The target is human Ras-related protein Ral-B.

Target sequence: MAANKSKGQSSLALHKVIMVGSGGVGKSALTLQFMYDEFVEDYEPTKADSYRKKVVLDGEEVQIDILDTAGQEDYAAIRDNYFRSGEGFLLVFSITEHESFTATAEFREQILRVKAEEDKIPLLVVGNKSDLEERRQVPVEEARSKAEEWGVQYVETSAKTRANVDKVFFDLMREIRTKKMSENKDKNGKKSSKNKKSFKERC

Starting minibinder sequence: SLSEKEIKFLKEIRDHFKGVRDLIKYIREVIKKVKNGKLTKKETEKKIKQIEDFAKYLAKQAKDLIEELKELLQ

Every structure here, and every gain, loss or lack of change, is computed rather than measured.

Trial 1. What do the binder replacements D53T and F54G do? Binder D53 hydrogen-bonds to the backbone of target A48, while F54 rests against target I78, N81 and Y82.

Result: The variant is predicted to bind worse, so the starting sequence remains the working design. T53 touches target K47 and A48 without the hydrogen bond, and G54 only grazes Y82. Losing the aromatic ring is a likely cause, though the two replacements are not tested separately.

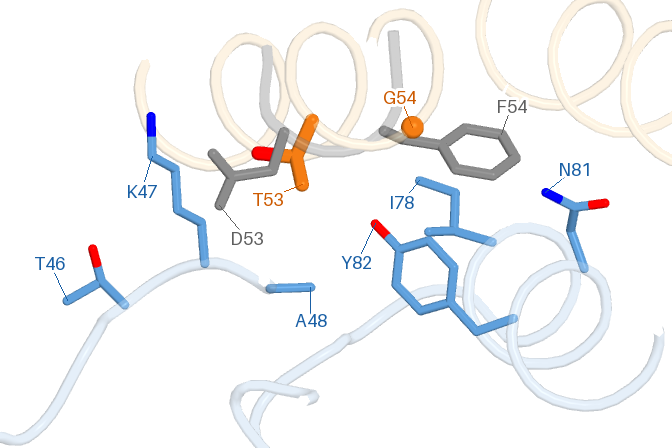
D53T and F54G near target A48, I78, N81 and Y82, with old side chains gray, new ones orange and target residues blue. These views use one predicted model apiece and draw its polar contacts as dashes; some don't hold up in repeat predictions, and the text doesn't count them.

Trial 2. How does E4H fare? Binder E4, early in the first helix, lies against target K187.

Result: Predicted binding is about the same, and E4 stays. The histidine only brushes target E183 and N184, which suggests that the K187 contact contributes little.

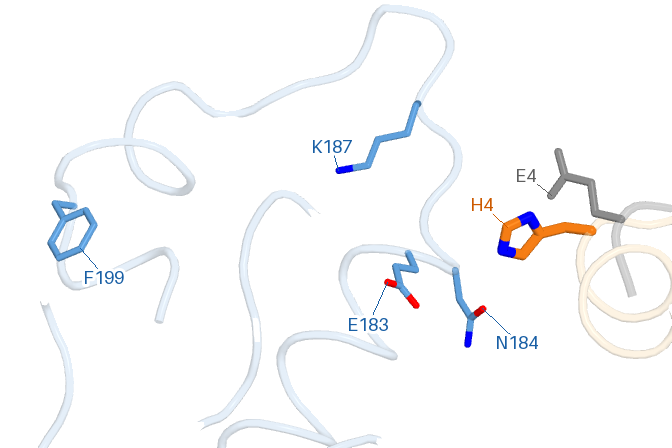
E4H with target E183, N184 and K187.

Trial 3. What follows from K49D and Y57V, both in the second helix? Binder K49 grazes target T46 and K47. Binder Y57 sits against target L67, Y82 and S85 and hydrogen-bonds to S85.

Result: This is probably a predicted loss, and neither is kept. D49 forms a salt bridge with target K47, but V57 reaches only Y82. The new charge pair may not make up for the surface that the small valine leaves uncovered.

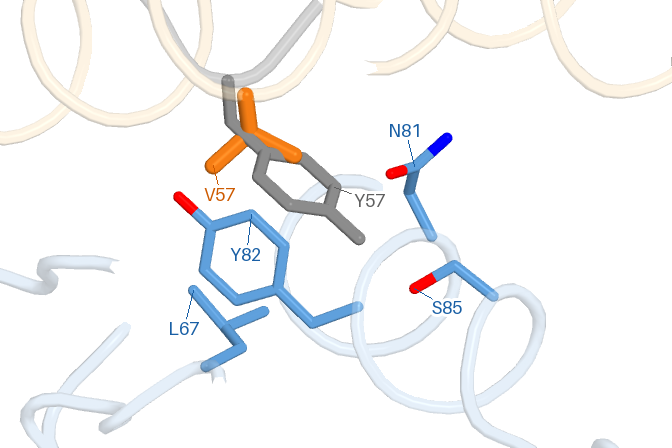
Y57V with target L67, Y82 and S85.

Trial 4. Do S1Q and I7Y make a difference? Neither binder S1, at the chain's tip, nor I7, in the first helix, touches the target consistently.

Result: The variant is level by the score and is set aside. The new side chains also find no lasting partner, which probably explains the indifference.

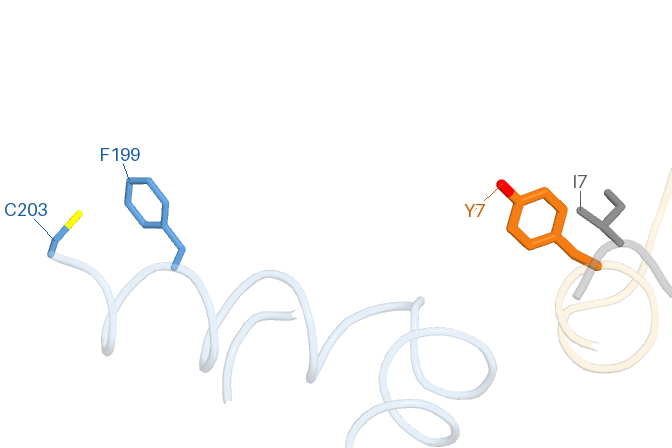
I7Y with target F199 and C203.

Trial 5. What happens with E4P and K46R? Binder E4 touches target K187, and K46, in the second helix, forms a salt bridge with target D74.

Result: The pair gives a slight predicted gain and enters the working design. P4 makes no lasting contact. R46 keeps the salt bridge, lies against D74 and adds a hydrogen bond to the backbone of target Q72. Arginine's broad charged group can engage two partners at once, a plausible benefit, although the proline may also contribute.

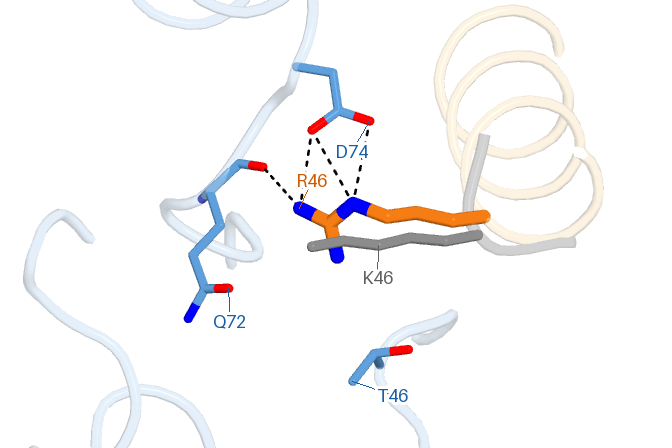
K46R with target T46, Q72 and D74.

Trial 6. What if D15W and D22I swap two acids in the first helix for hydrophobic residues? Binder D15 touches target R84, and D22 touches target A77.

Result: The pair is expected neither to help nor to hurt, and both aspartates stay. W15 still meets R84, while I22 spreads across target Y75, A77 and I78. Contacts lost elsewhere, including that of binder Y57 with target L67, may offset the added packing.

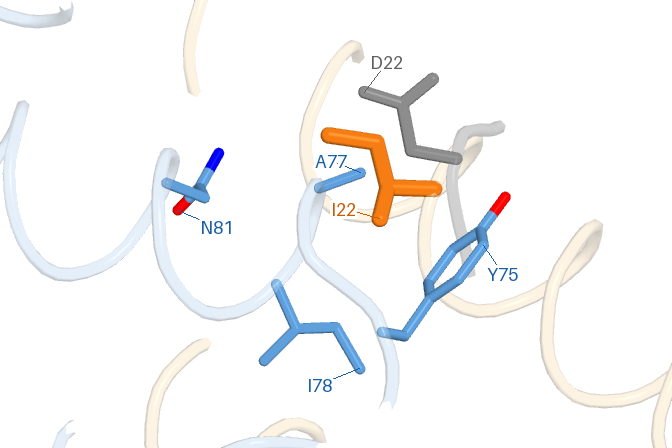
D22I with target Y75, A77 and I78.

Trial 7. What does removing a hydroxyl through Y57F do? Binder Y57 contacts target L67, Y82 and S85, with a hydrogen bond to S85.

Result: The variant is predicted to bind better and becomes the working design. F57 retains all three neighbors without the hydrogen bond. The ring appears to be what matters: partly burying a hydroxyl may cost more in lost contact with water than its bond repays.

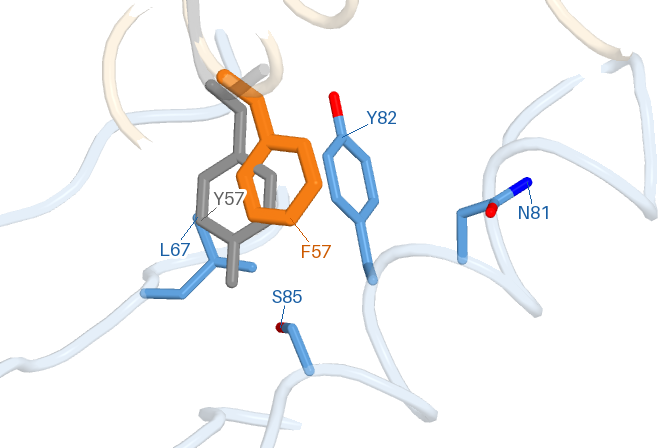
Y57F with target L67, Y82 and S85.

Trial 8. How does the design respond to F54V? The ring of binder F54 lies across target I78, N81 and Y82.

Result: This is expected to be a far weaker binder, so F54 stays. Of those three residues, valine reaches only I78, and binder Q50 also loses contacts with target D74. This single replacement suggests that position 54 needs a ring's size and reach as well as hydrophobicity, consistent with the earlier glycine variant.

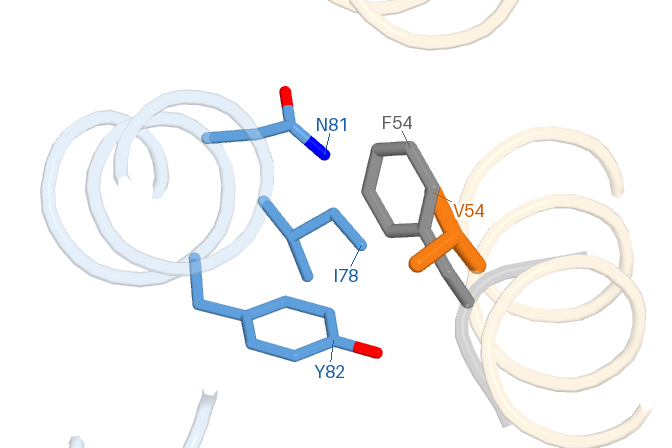
F54V with target I78, N81 and Y82.

Trial 9. What is the effect of F57I? Binder F57 rests against target L67, Y82 and S85.

Result: The variant is inferior by the score, and F57 is retained. Isoleucine holds on to L67 and Y82 but loses S85. As with valine at this position, a branched aliphatic side chain seems to cover the patch less well than a flat ring.

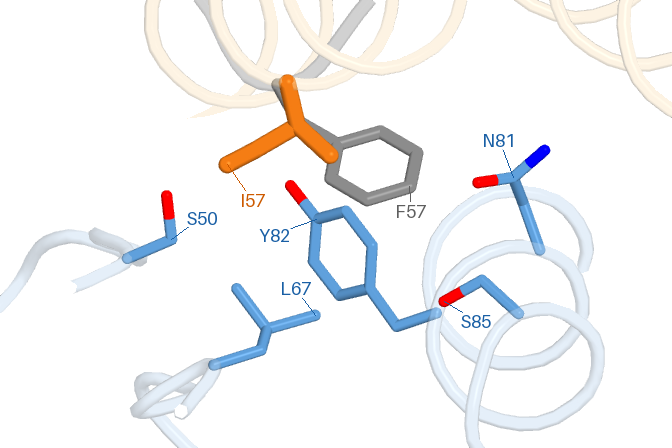
F57I with target L67, Y82 and S85.

Trial 10. What comes of E29K with K49Q? Binder E29 skims target Y75, and K49 has no consistent partner in the working design.

Result: Predicted binding hardly moves, and neither is carried forward. K29 settles against target Y75 and Q49 against target K47, while binder Q50 loses its hydrogen bond to the backbone of target D74. These small shifts may cancel out.

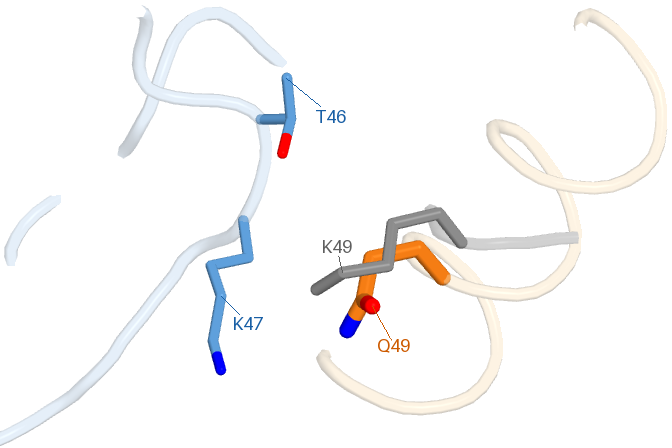
K49Q with target T46 and K47.

Trial 11. And E29K with K18R? Binder E29 has its glancing contact with target Y75, while K18 lies against target R84, positive charge beside positive charge.

Result: The variant ties by the score, leaving the working design as it is. R18 preserves both the contact and the like-charge pairing, and K29 only skims Y75, so the local chemistry seems little altered.

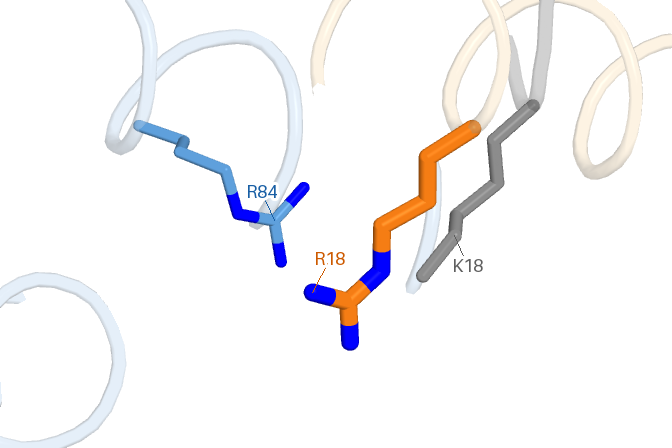
K18R with target R84.

Trial 12. What does Y26G do? Binder Y26, in the first helix, leans on target Y75 and I78.

Result: The variant is predicted to bind about as well, and Y26 stays. Glycine keeps only a faint contact with Y75. This ring appears less important than those at 54 and 57, although new salt bridges elsewhere, such as binder K8 with target E87, could mask a cost.

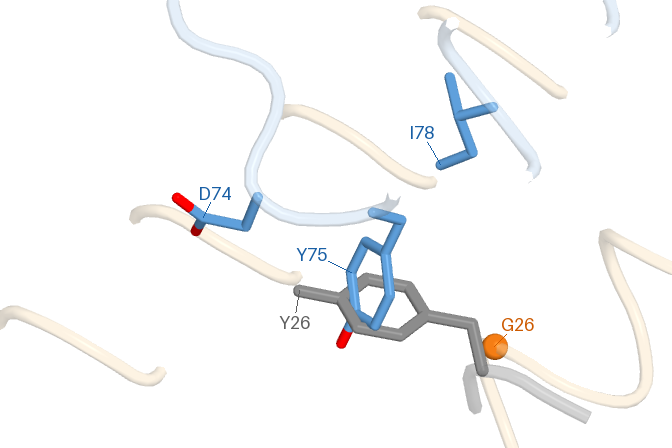
Y26G with target D74, Y75 and I78.

Trial 13. How do I7R and F17E fare? Binder I7 and F17 are hydrophobic residues of the first helix with no lasting target contact.

Result: The variant is slightly superior by the score, and both replacements join the working design. Neither new side chain engages the target consistently. Binder K8 gains a salt bridge with target E87 but also approaches the like-charged K180. The contacts do not clearly explain the gain.

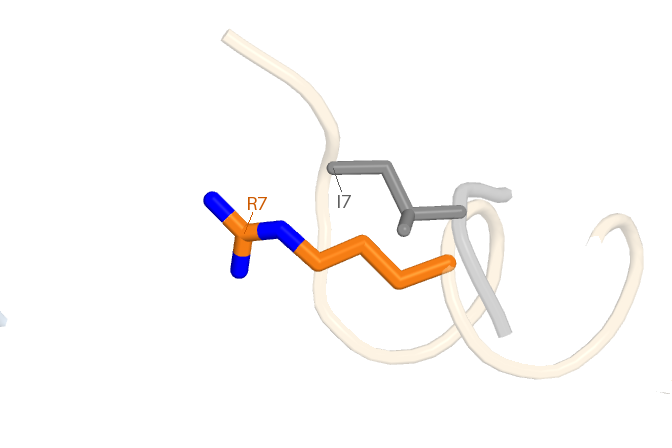
I7R, with the old binder overlaid on the new pose and no target residue near enough to draw.

Trial 14. What happens when E6T and D64Q remove two negative charges? Binder E6 touches target F199. Binder D64 forms a salt bridge with target R52 while sitting near the like-charged D65.

Result: The pair is expected to hurt and is dropped. T6 loses the F199 contact, and Q64 trades the salt bridge for a hydrogen bond to R52. Attraction to R52 may outweigh repulsion from D65, but the loss could also come from position 6.

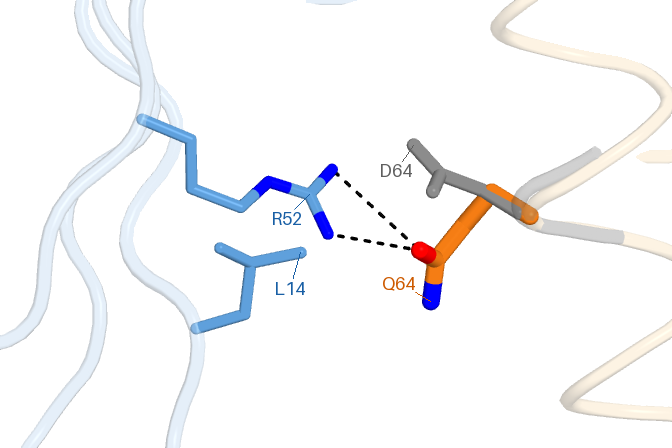
D64Q with target L14 and R52.

Trial 15. Do the conservative replacements E12D and L72I matter? Binder E12 just reaches target K16, and L72 brushes target F199.

Result: No real change in binding is predicted, and neither is adopted. D12 has no lasting contact, while I72 sits more closely against F199. Both positions seem peripheral, or their effects balance.

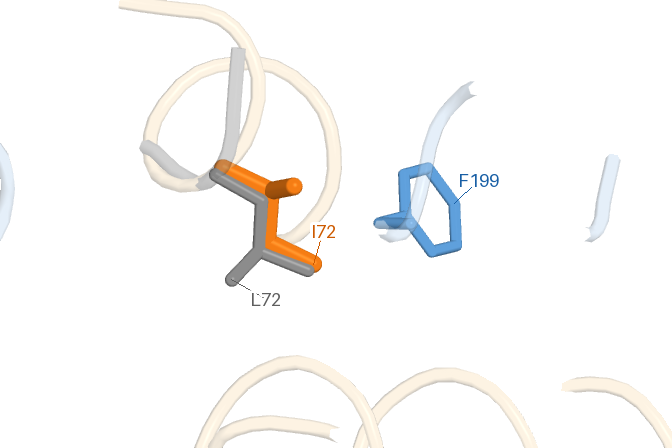
L72I with target F199.

The best design overall is the working design from trial 13. It carries E4P, I7R, F17E, K46R and Y57F, and is predicted to bind far better than the start, with a confidently modelled interface.

Final sequence: SLSPKERKFLKEIRDHEKGVRDLIKYIREVIKKVKNGKLTKKETERKIKQIEDFAKFLAKQAKDLIEELKELLQ

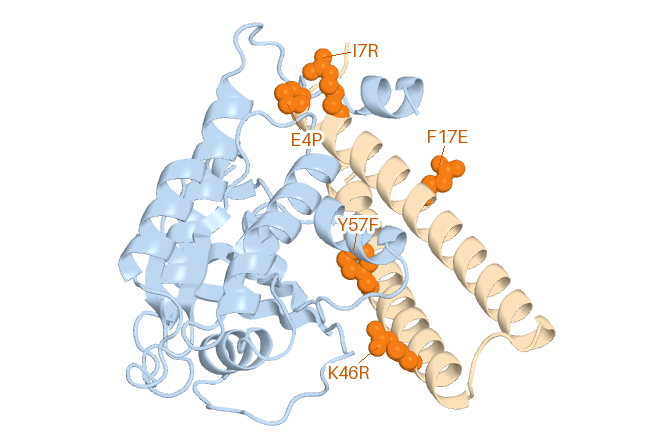
The final complex, with Ral-B pale blue, the binder pale orange and side chains that differ from the start as orange spheres.

Against Ral-B, the predictions favor two phenylalanines on the binder's second helix: F54 across target I78, N81 and Y82, and F57 against target L67, Y82 and S85. Smaller side chains are best avoided at both, and phenylalanine is preferred to tyrosine at 57.

Around this core, the predictions favor complementary charges, with binder R46 facing target D74 and binder D64 facing target R52, though both preferences rest on paired replacements. Binder K47, Q50, D53 and K60 add modelled polar contacts whose individual worth is untested. The first helix appears more tolerant: extra packing at 22 or 29 brings no predicted gain in the pairs tried, and the ring at 26 can go with little predicted change.